Side-chain substitutions in an antibody against malonate decarboxylase subunit gamma

The target was biotin-independent malonate decarboxylase subunit gamma: MSLPLRSLLDALFPRGHDVAVEDSVLTGTASTDDGEVTVIGTADKLEVGVDHALALAETVLASTAAHPHRPIVMLVDTAGQRLARRDELLGINGCFAHLAQTLDLARRRGARLVTLGYGESVSGGCG

The starting antibody Fv, with its heavy (H:) and light (L:) chains each numbered sequentially, was: VH: EVKLVESGGGLVAPGGSLKLSCAASGFDFDLNPISWVRQTPEKRLEWVAYISPGSKDIYYPDTVKGRFTISRDNAKNTLYLQMSSLKSEDTAIYYCIRHRFFSSYWGQGTTLTVSS VL: DVLMTQTPLSLPVSLGDQASISCRSSQTLLSPFGSNYLEWYLQKPGQSPKLLIYRASNRASGVPDRFSGSGSGTDFTLKISRVEAEDLGVYYCFQTFSYPRTFGGGTKLEIK

Here is the predicted structure of the unmutated complex.
Amino acid sequence: MSLPLRSLLDALFPRGHDVAVEDSVLTGTASTDDGEVTVIGTADKLEVGVDHALALAETVLASTAAHPHRPIVMLVDTAGQRLARRDELLGINGCFAHLAQTLDLARRRGARLVTLGYGESVSGGCG
Amino acid sequence: EVKLVESGGGLVAPGGSLKLSCAASGFDFDLNPISWVRQTPEKRLEWVAYISPGSKDIYYPDTVKGRFTISRDNAKNTLYLQMSSLKSEDTAIYYCIRHRFFSSYWGQGTTLTVSS
Amino acid sequence: DVLMTQTPLSLPVSLGDQASISCRSSQTLLSPFGSNYLEWYLQKPGQSPKLLIYRASNRASGVPDRFSGSGSGTDFTLKISRVEAEDLGVYYCFQTFSYPRTFGGGTKLEIK
Repeated sequence: MSLPLRSLLDALFPRGHDVAVEDSVLTGTASTDDGEVTVIGTADKLEVGVDHALALAETVLASTAAHPHRPIVMLVDTAGQRLARRDELLGINGCFAHLAQTLDLARRRGARLVTLGYGESVSGGCG
Repeated sequence: EVKLVESGGGLVAPGGSLKLSCAASGFDFDLNPISWVRQTPEKRLEWVAYISPGSKDIYYPDTVKGRFTISRDNAKNTLYLQMSSLKSEDTAIYYCIRHRFFSSYWGQGTTLTVSS
Repeated sequence: DVLMTQTPLSLPVSLGDQASISCRSSQTLLSPFGSNYLEWYLQKPGQSPKLLIYRASNRASGVPDRFSGSGSGTDFTLKISRVEAEDLGVYYCFQTFSYPRTFGGGTKLEIK
């Protein structure tokens, strides 16, 4: 049983969020004490397809073009995906090179990428 | 089942005001952007307002900017369009839509007629 | 604004015919990722529009495979391989590449 997505977004972004969800793909923005962040992610044990990867990549590209230094927070449903390791989207989405190239471009232009795992292990099972 | 039901249309004199509503059900309204699209008597479709889930991003084309205000009440799953300074060219069927990456759902529409 | 031009304005057909509808945009709809941000809708009489095709060539859920979209950049085509009675109505193309998002003027598919 995973934490309800609405409750997770409220808990992660208590200053407010503006995140849309379609077909278990998350895109949008949120407010933090240090400013606005771009939010991308997956939910509901989604098996990421080409259209999902394109939606995520489009969001990253738009964020980078409009806000080159804005952090990008990537939320990964660890209960349903083999993501959140060292090789996040690049390792799992090897066949979706556009998303990987877009995230790399964002990092090279100054955006900070932060990956957060959630589900049974959201409590910080990182090592 | 996704359901979008518009209401509040009617007959208004030029220069008048009217507020449309759209009741949403069957999906997580507060996690979806919503738009208004209108269809003129000539059957032309025009996108006229957009609002993000948290209301942080709002957009209007120049044809209605300054006269129309989109808003939402996520606790009531309701979208609104406040229209003012109405002109005859605003006469149309107004649709509430959920337009996303993979799908597009439209309500049945509510009719605004601006006439003397 | 991106101008969307559809041809023909009216397309009379017999049931079982192939049908082809053209949509041309005043600027490219091709993204850096190779996707074209062009949608096709069908509005049946007395109904609201329904999505048929997204990103130029992907059929929406529940849309029969007799509908196909093609084209890139500024020129797009919707084809119906064998027209059925339920396919009659007005077809609209719609670009989502830039704001304001704009519709074509419509193509009425009707019986000869």

All structures and binding effects here were computed, and would need experiments to confirm them.

Step 1 was H:S52F + H:F102I + H:S103L. In CDR-H2, H:S52 had hydrogen-bonded to target D18. In CDR-H3, H:F102 and H:S103 had hydrogen-bonded to target E22, with the phenylalanine also resting against target D23, D51 and H52. The predicted interaction lost a great deal of strength against the starting design. The variant could not be placed reliably. Losing two serine hydroxyls may have mattered, but no substitution could be blamed individually.

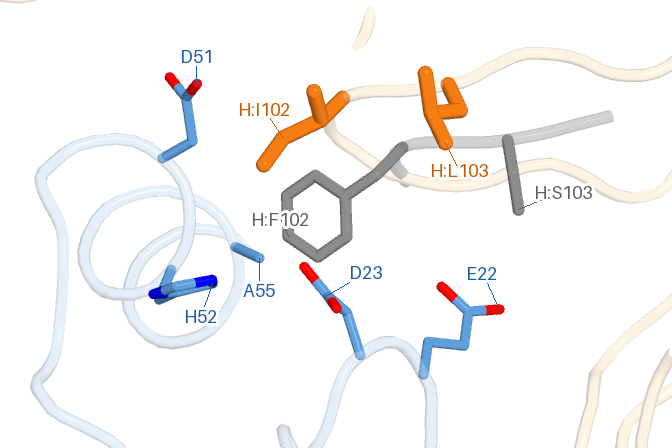
H:F102I + H:S103L near target E22, D23, D51 and H52, with old side chains gray, new ones orange and target residues blue. Here and below, any dashes link polar atoms that lie close in one sampled model; the text goes by what most predictions agree on, which may be fewer bonds.

Step 2 concerned H:P53G, at a CDR-H2 proline that had lain against target strand residues V19 and A20. It hurt predicted binding badly, and no dependable complex emerged. Glycine probably gave up both the ring's nonpolar contact and its restraint on the loop.

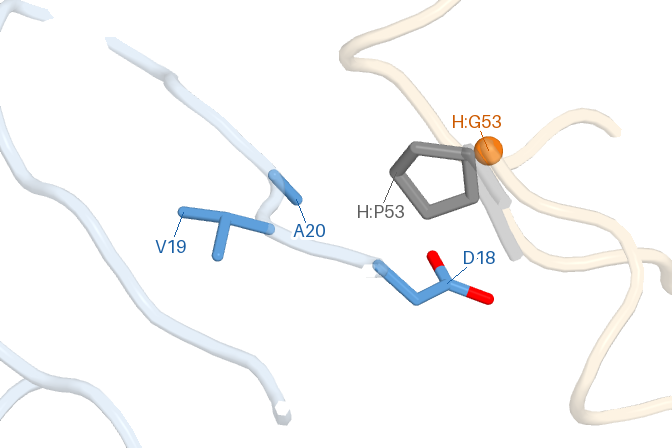
H:P53G beside target D18, V19 and A20.

Step 3, H:K56S, replaced a CDR-H2 lysine that had formed hydrogen bonds with target D18 and S31 and a salt bridge with target E36. The predicted effect on binding was neutral, and the substitution was not kept. Serine lost the S31 and E36 contacts but added a hydrogen bond to target D18, as did neighboring H:S55, while H:D57 no longer crowded that like charge. These gains and losses plausibly cancelled.

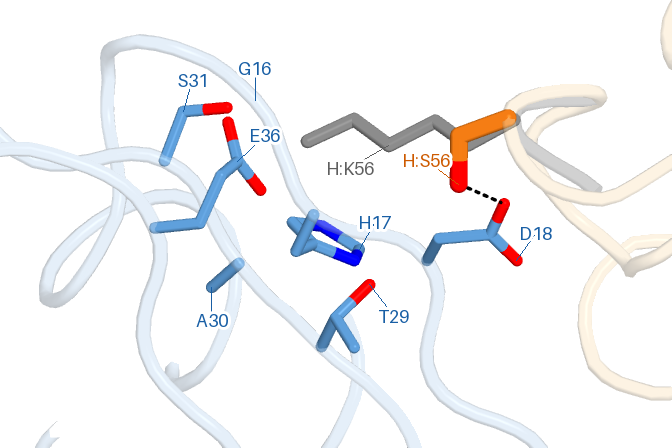
H:K56S with target D18, S31 and E36.

Step 4 was H:S52D, at the serine that had hydrogen-bonded to target D18. Predicted affinity declined steeply from the best design so far. There was no trustworthy pose to inspect, but swapping a hydrogen-bond donor for a carboxylate beside an aspartate likely introduced repulsion.

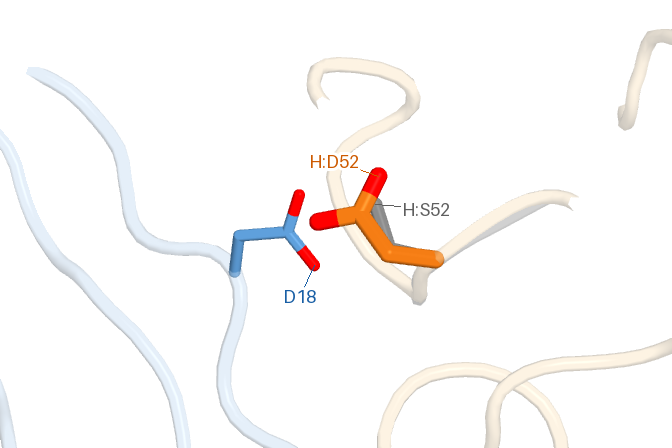
H:S52D laid onto the earlier design's pose, beside target D18.

Step 5 combined H:G54I + H:S55T + H:F102G. H:G54 had made a backbone hydrogen bond with target D18, which H:S55 only grazed, and H:F102 had contacted target E22, D23, D51 and H52. Set against the best design so far, the variant was far inferior in modelled binding. Its position was unresolved. Crowding the CDR-H2 turn and stripping a side chain from CDR-H3 were both possible causes.

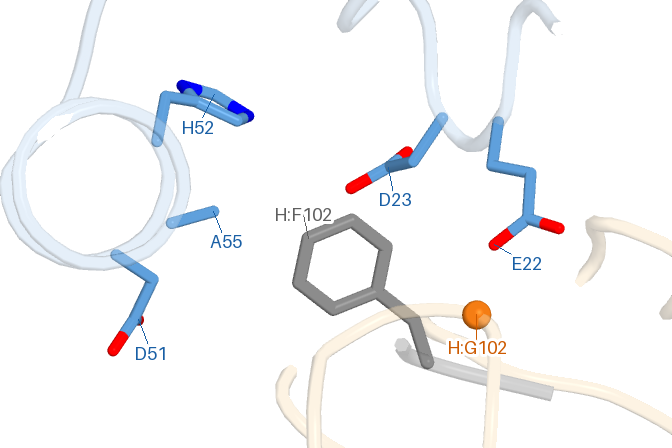
H:F102G with target E22, D23, D51 and H52.

Step 6 was H:P33S + H:P53F + H:F101Y. H:P33 in CDR-H1 had brushed target A20, and H:P53 had covered target V19 and A20. H:F101 in CDR-H3 had met target A55 and made a backbone hydrogen bond with target E22. In sum, the prediction was a large setback, with no convincing binding mode. Either enlarged side chain might have been too bulky, though their effects could not be separated.

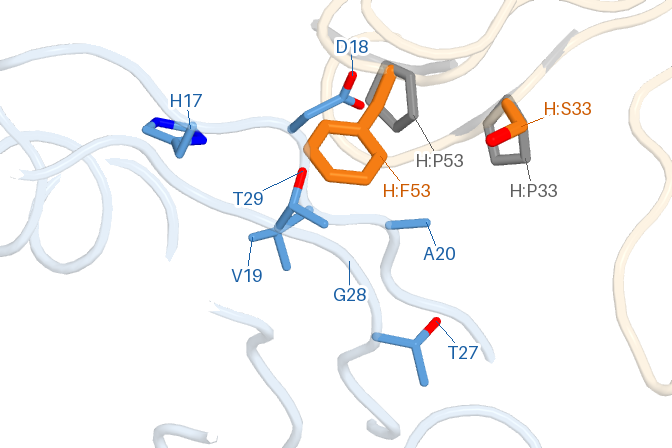
H:P53F + H:P33S superimposed on the earlier design's pose, near target D18, V19 and A20.

Step 7, L:Y54R, changed a framework tyrosine that had hydrogen-bonded to target D51. The modelled interaction kept roughly the strength of the best design so far, so tyrosine stayed. Arginine formed a salt bridge with the same aspartate, and H:F102 picked up contact with target V25. The cost of desolvating and ordering a flexible charged side chain may have offset the new attraction.

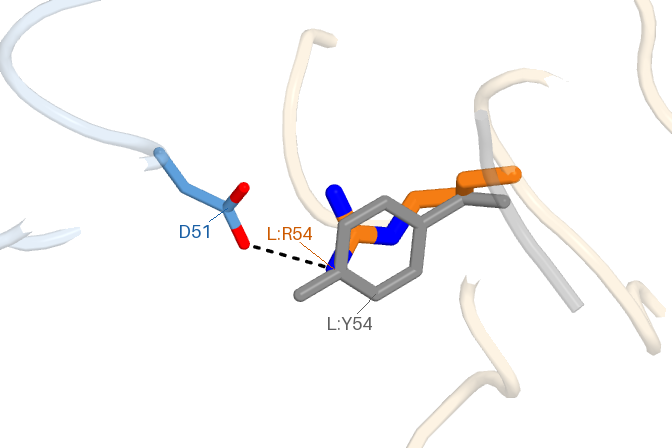
L:Y54R beside target D51.

Step 8 brought H:F101S + H:F102V + H:S103A. All three old residues had hydrogen-bonded to target E22, and between them the phenylalanines had reached target helix residues D51, H52 and A55. The combination severely hurt predicted binding. No reliable contacts could be read, but shrinking three consecutive side chains probably left CDR-H3 with too little to press against the target.

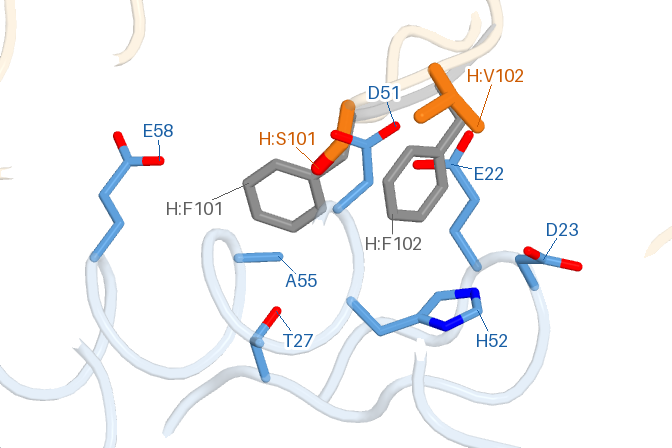
H:F102V + H:F101S overlaid on the earlier design's pose, with target E22, D23, D51, H52 and A55.

Step 9 was H:L31V + H:S103Y + L:F33Y. H:L31 in CDR-H1 had paired backbone to backbone with target V21, and H:S103 had hydrogen-bonded to target E22. L:F33 in CDR-L1 had sat among target L54, A57, E58, L61 and H98. The computed effect on binding was strongly unfavorable. The geometry was too uncertain to show which of these separate sites was responsible.

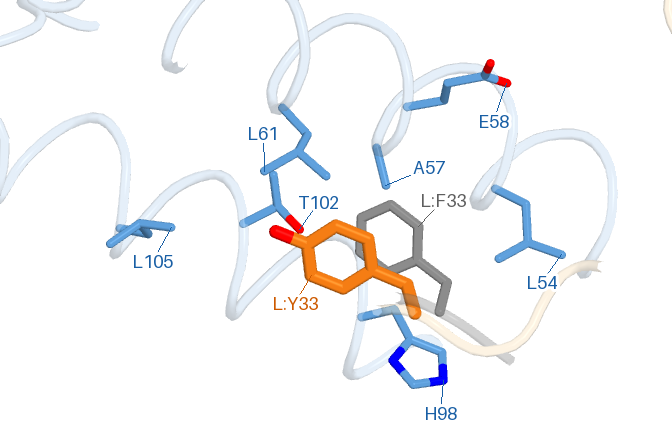
L:F33Y placed on the earlier design's pose, among target L54, A57, E58, L61 and H98.

Step 10 combined H:S55K + H:F101K + L:R55D. H:S55 had lightly touched target D18, L:R55 in CDR-L2 had skimmed target D51 and L54, and H:F101 had engaged target E22 and A55. Expected affinity fell far below that of the best design so far, and the complex was poorly defined. A charge against nonpolar target A55, or a new carboxylate near target D51, could have been costly.

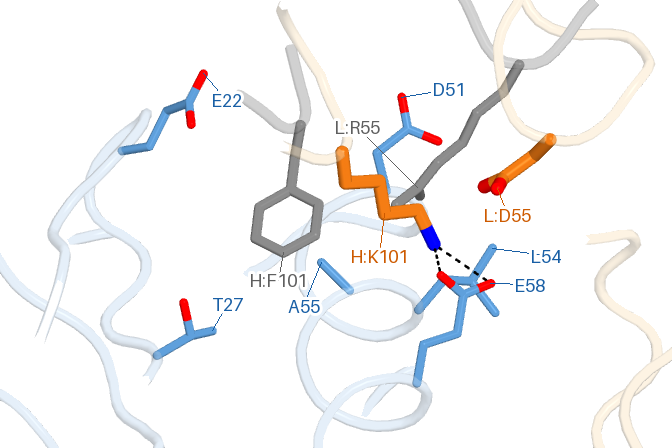
H:F101K + L:R55D with target E22, D51, L54 and A55.

Step 11, H:P53K, again replaced the proline lying on target V19 and A20. Compared with the best design so far, predicted binding was much inferior, with no credible pose. Since glycine and lysine each fared badly alone, as did phenylalanine in combination, proline's compact shape and fixed backbone seemed to be what suited this site.

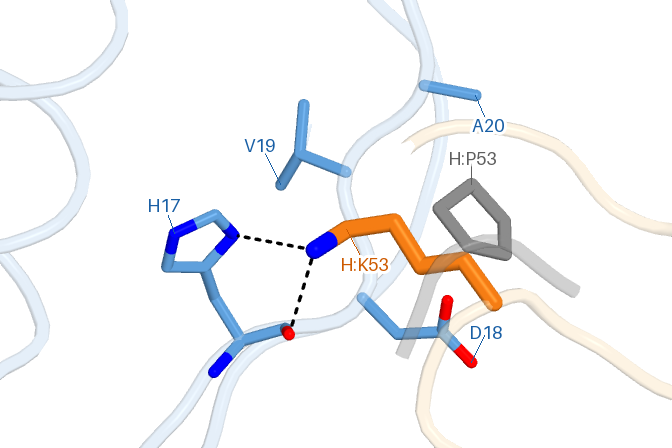
H:P53K beside target H17, D18, V19 and A20.

Step 12 was L:F33L, at the ring that had contacted target helix residues L54, A57, E58, L61 and H98. The prediction amounted to an improvement, and this became the best design so far. Leucine retained all those partners except target L54. The contacts alone did not explain the gain, although a smaller aliphatic group may have fitted this largely nonpolar patch more comfortably.

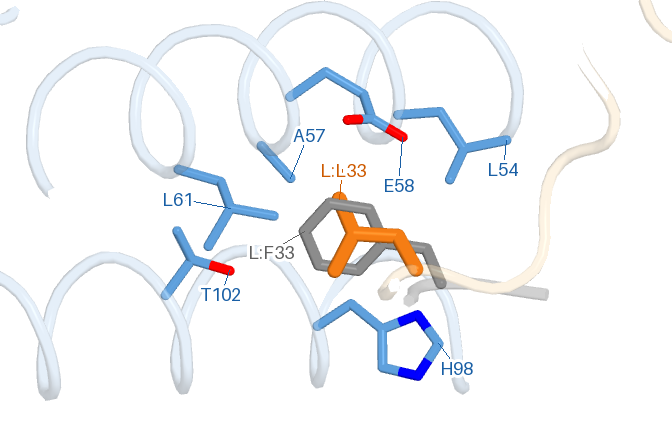
L:F33L among target L54, A57, E58, L61 and H98.

Step 13, L:L33Q, replaced the new leucine, which had touched target A57, E58, L61 and H98. The predicted interaction lost strength against the best design so far, and leucine was retained. Glutamine held only target L61 and H98, and neighboring L:P32 lost its contact with target L61. A polar amide probably matched this surface less well than a hydrocarbon of similar size.

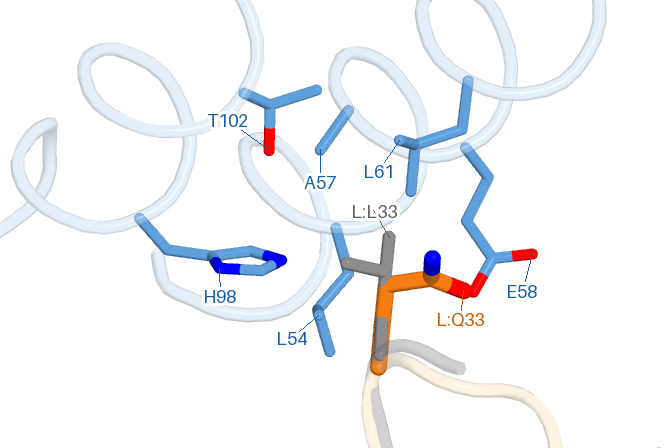
L:L33Q with target A57, E58, L61 and H98.

Step 14 brought H:P33K + H:F101L + L:S35T. H:P33 had been in marginal contact with target A20, as had CDR-L1 residue L:S35 with target L54 and E58. H:F101 had leaned on target A55 and made a backbone hydrogen bond with target E22. The combination helped predicted binding, and all three substitutions were carried forward alongside L:F33L.

H:K33 now lay along target A20 and E22, while L:T35 met target L54 and hydrogen-bonded to target E58. H:L101 nestled among target E22, D23, V25 and A55. CDR-H3 also shifted its polar contacts from target E22 to D23, which took backbone hydrogen bonds with H:L101 and H:F102 and a salt bridge from H:R100. H:L31 lost a contact with target M1. Closer packing and the rearranged network likely contributed, but no single substitution could be credited.

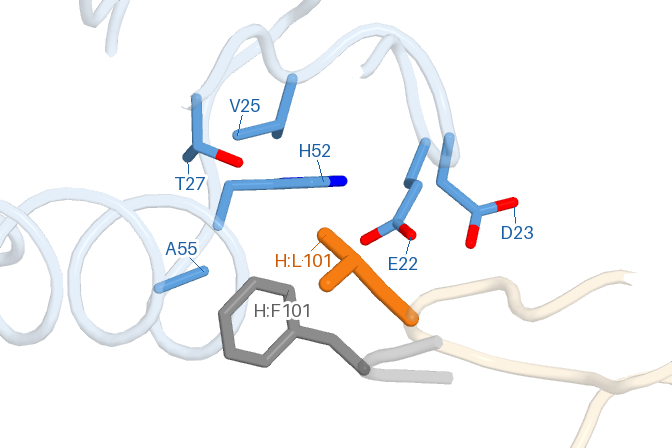
H:F101L among target E22, D23, V25 and A55.

Step 15 was H:S55T + H:F102L + L:Y54M. H:S55 had grazed target D18, H:F102 had rested on target D23, D51 and H52, and L:Y54 had hydrogen-bonded to target D51. The computed effect on binding was neutral, and the set was not adopted. Threonine remained peripheral, methionine hardly reached target D51, and L:T35 lost target L54. H:L102 kept the backbone bond with target D23 and the contact with target D51. Meanwhile H:L101 reached target H52 and H:K33 formed a salt bridge with target E22, which may have made up for the losses.

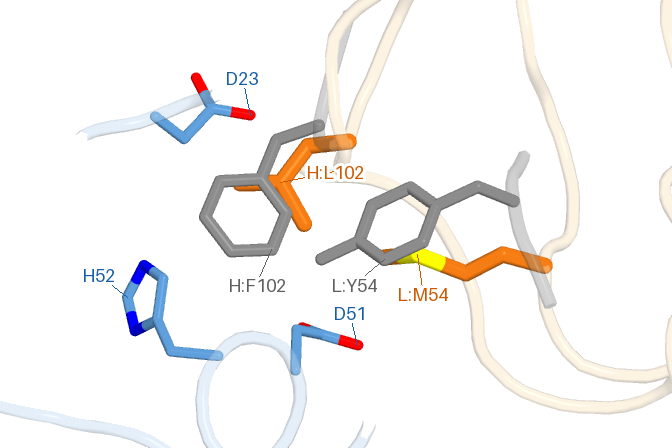
H:F102L + L:Y54M with target D23, D51 and H52.

Step 16, H:D30K, reversed the charge of a CDR-H1 aspartate that had formed a salt bridge with target R6. Predicted affinity declined from the best design so far, so aspartate stayed. Lysine put a positive charge beside the arginine, the likeliest cause. H:R100 also lost its salt bridge to target D23, and H:L101 and L:T35 lost some packing. A new bridge from H:K33 to target E22 apparently did not compensate.

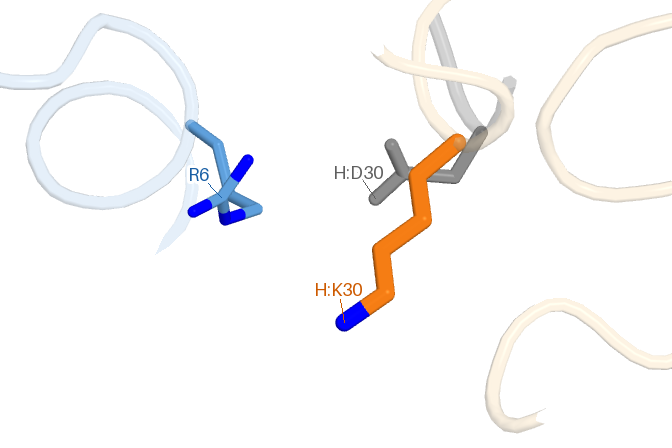
H:D30K beside target R6.

The best design overall carried H:P33K + H:F101L + L:F33L + L:S35T. It was predicted to bind far better than the starting design, with moderate confidence in its modelled interface.

Its sequence was: VH: EVKLVESGGGLVAPGGSLKLSCAASGFDFDLNKISWVRQTPEKRLEWVAYISPGSKDIYYPDTVKGRFTISRDNAKNTLYLQMSSLKSEDTAIYYCIRHRLFSSYWGQGTTLTVSS VL: DVLMTQTPLSLPVSLGDQASISCRSSQTLLSPLGTNYLEWYLQKPGQSPKLLIYRASNRASGVPDRFSGSGSGTDFTLKISRVEAEDLGVYYCFQTFSYPRTFGGGTKLEIK

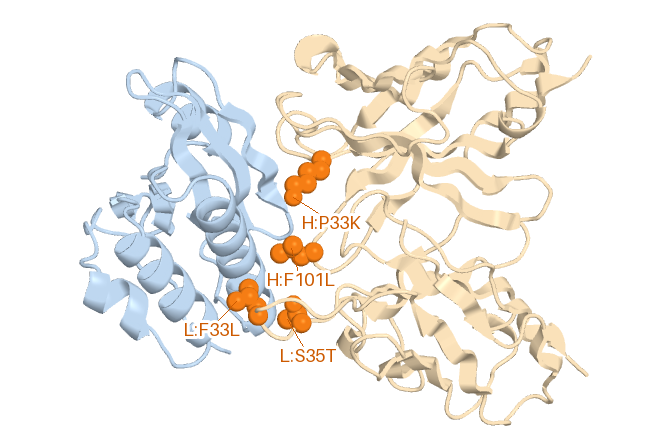
The whole final complex, with the target pale blue, the binder pale orange and side chains that differ from the start as orange spheres.

Along the target strand from D18 to V21, the predictions favored keeping a small hydrogen-bond donor at H:S52 and proline at H:P53, alongside the backbone bonds of H:L31 and H:G54. Opposite target R6 they favored an acid at H:D30, with H:D28 supplying another salt bridge. On the helical patch around target L61 and H98, they preferred leucine at L:33 to phenylalanine or glutamine. Lysine at H:33, leucine at H:101 and threonine at L:35 were favored as a set, with CDR-H3 engaging target D23 and a sizeable hydrophobic residue at H:102.

H:K56 and L:Y54 tolerated the replacements tried, so an individual salt bridge did not guarantee better predicted binding. The clearest things to avoid were replacing H:P53, putting a polar amide at L:33, and introducing like charges beside target R6 or D18. Very small side chains at H:101 or H:102 also looked risky, although that evidence came only from combined substitutions.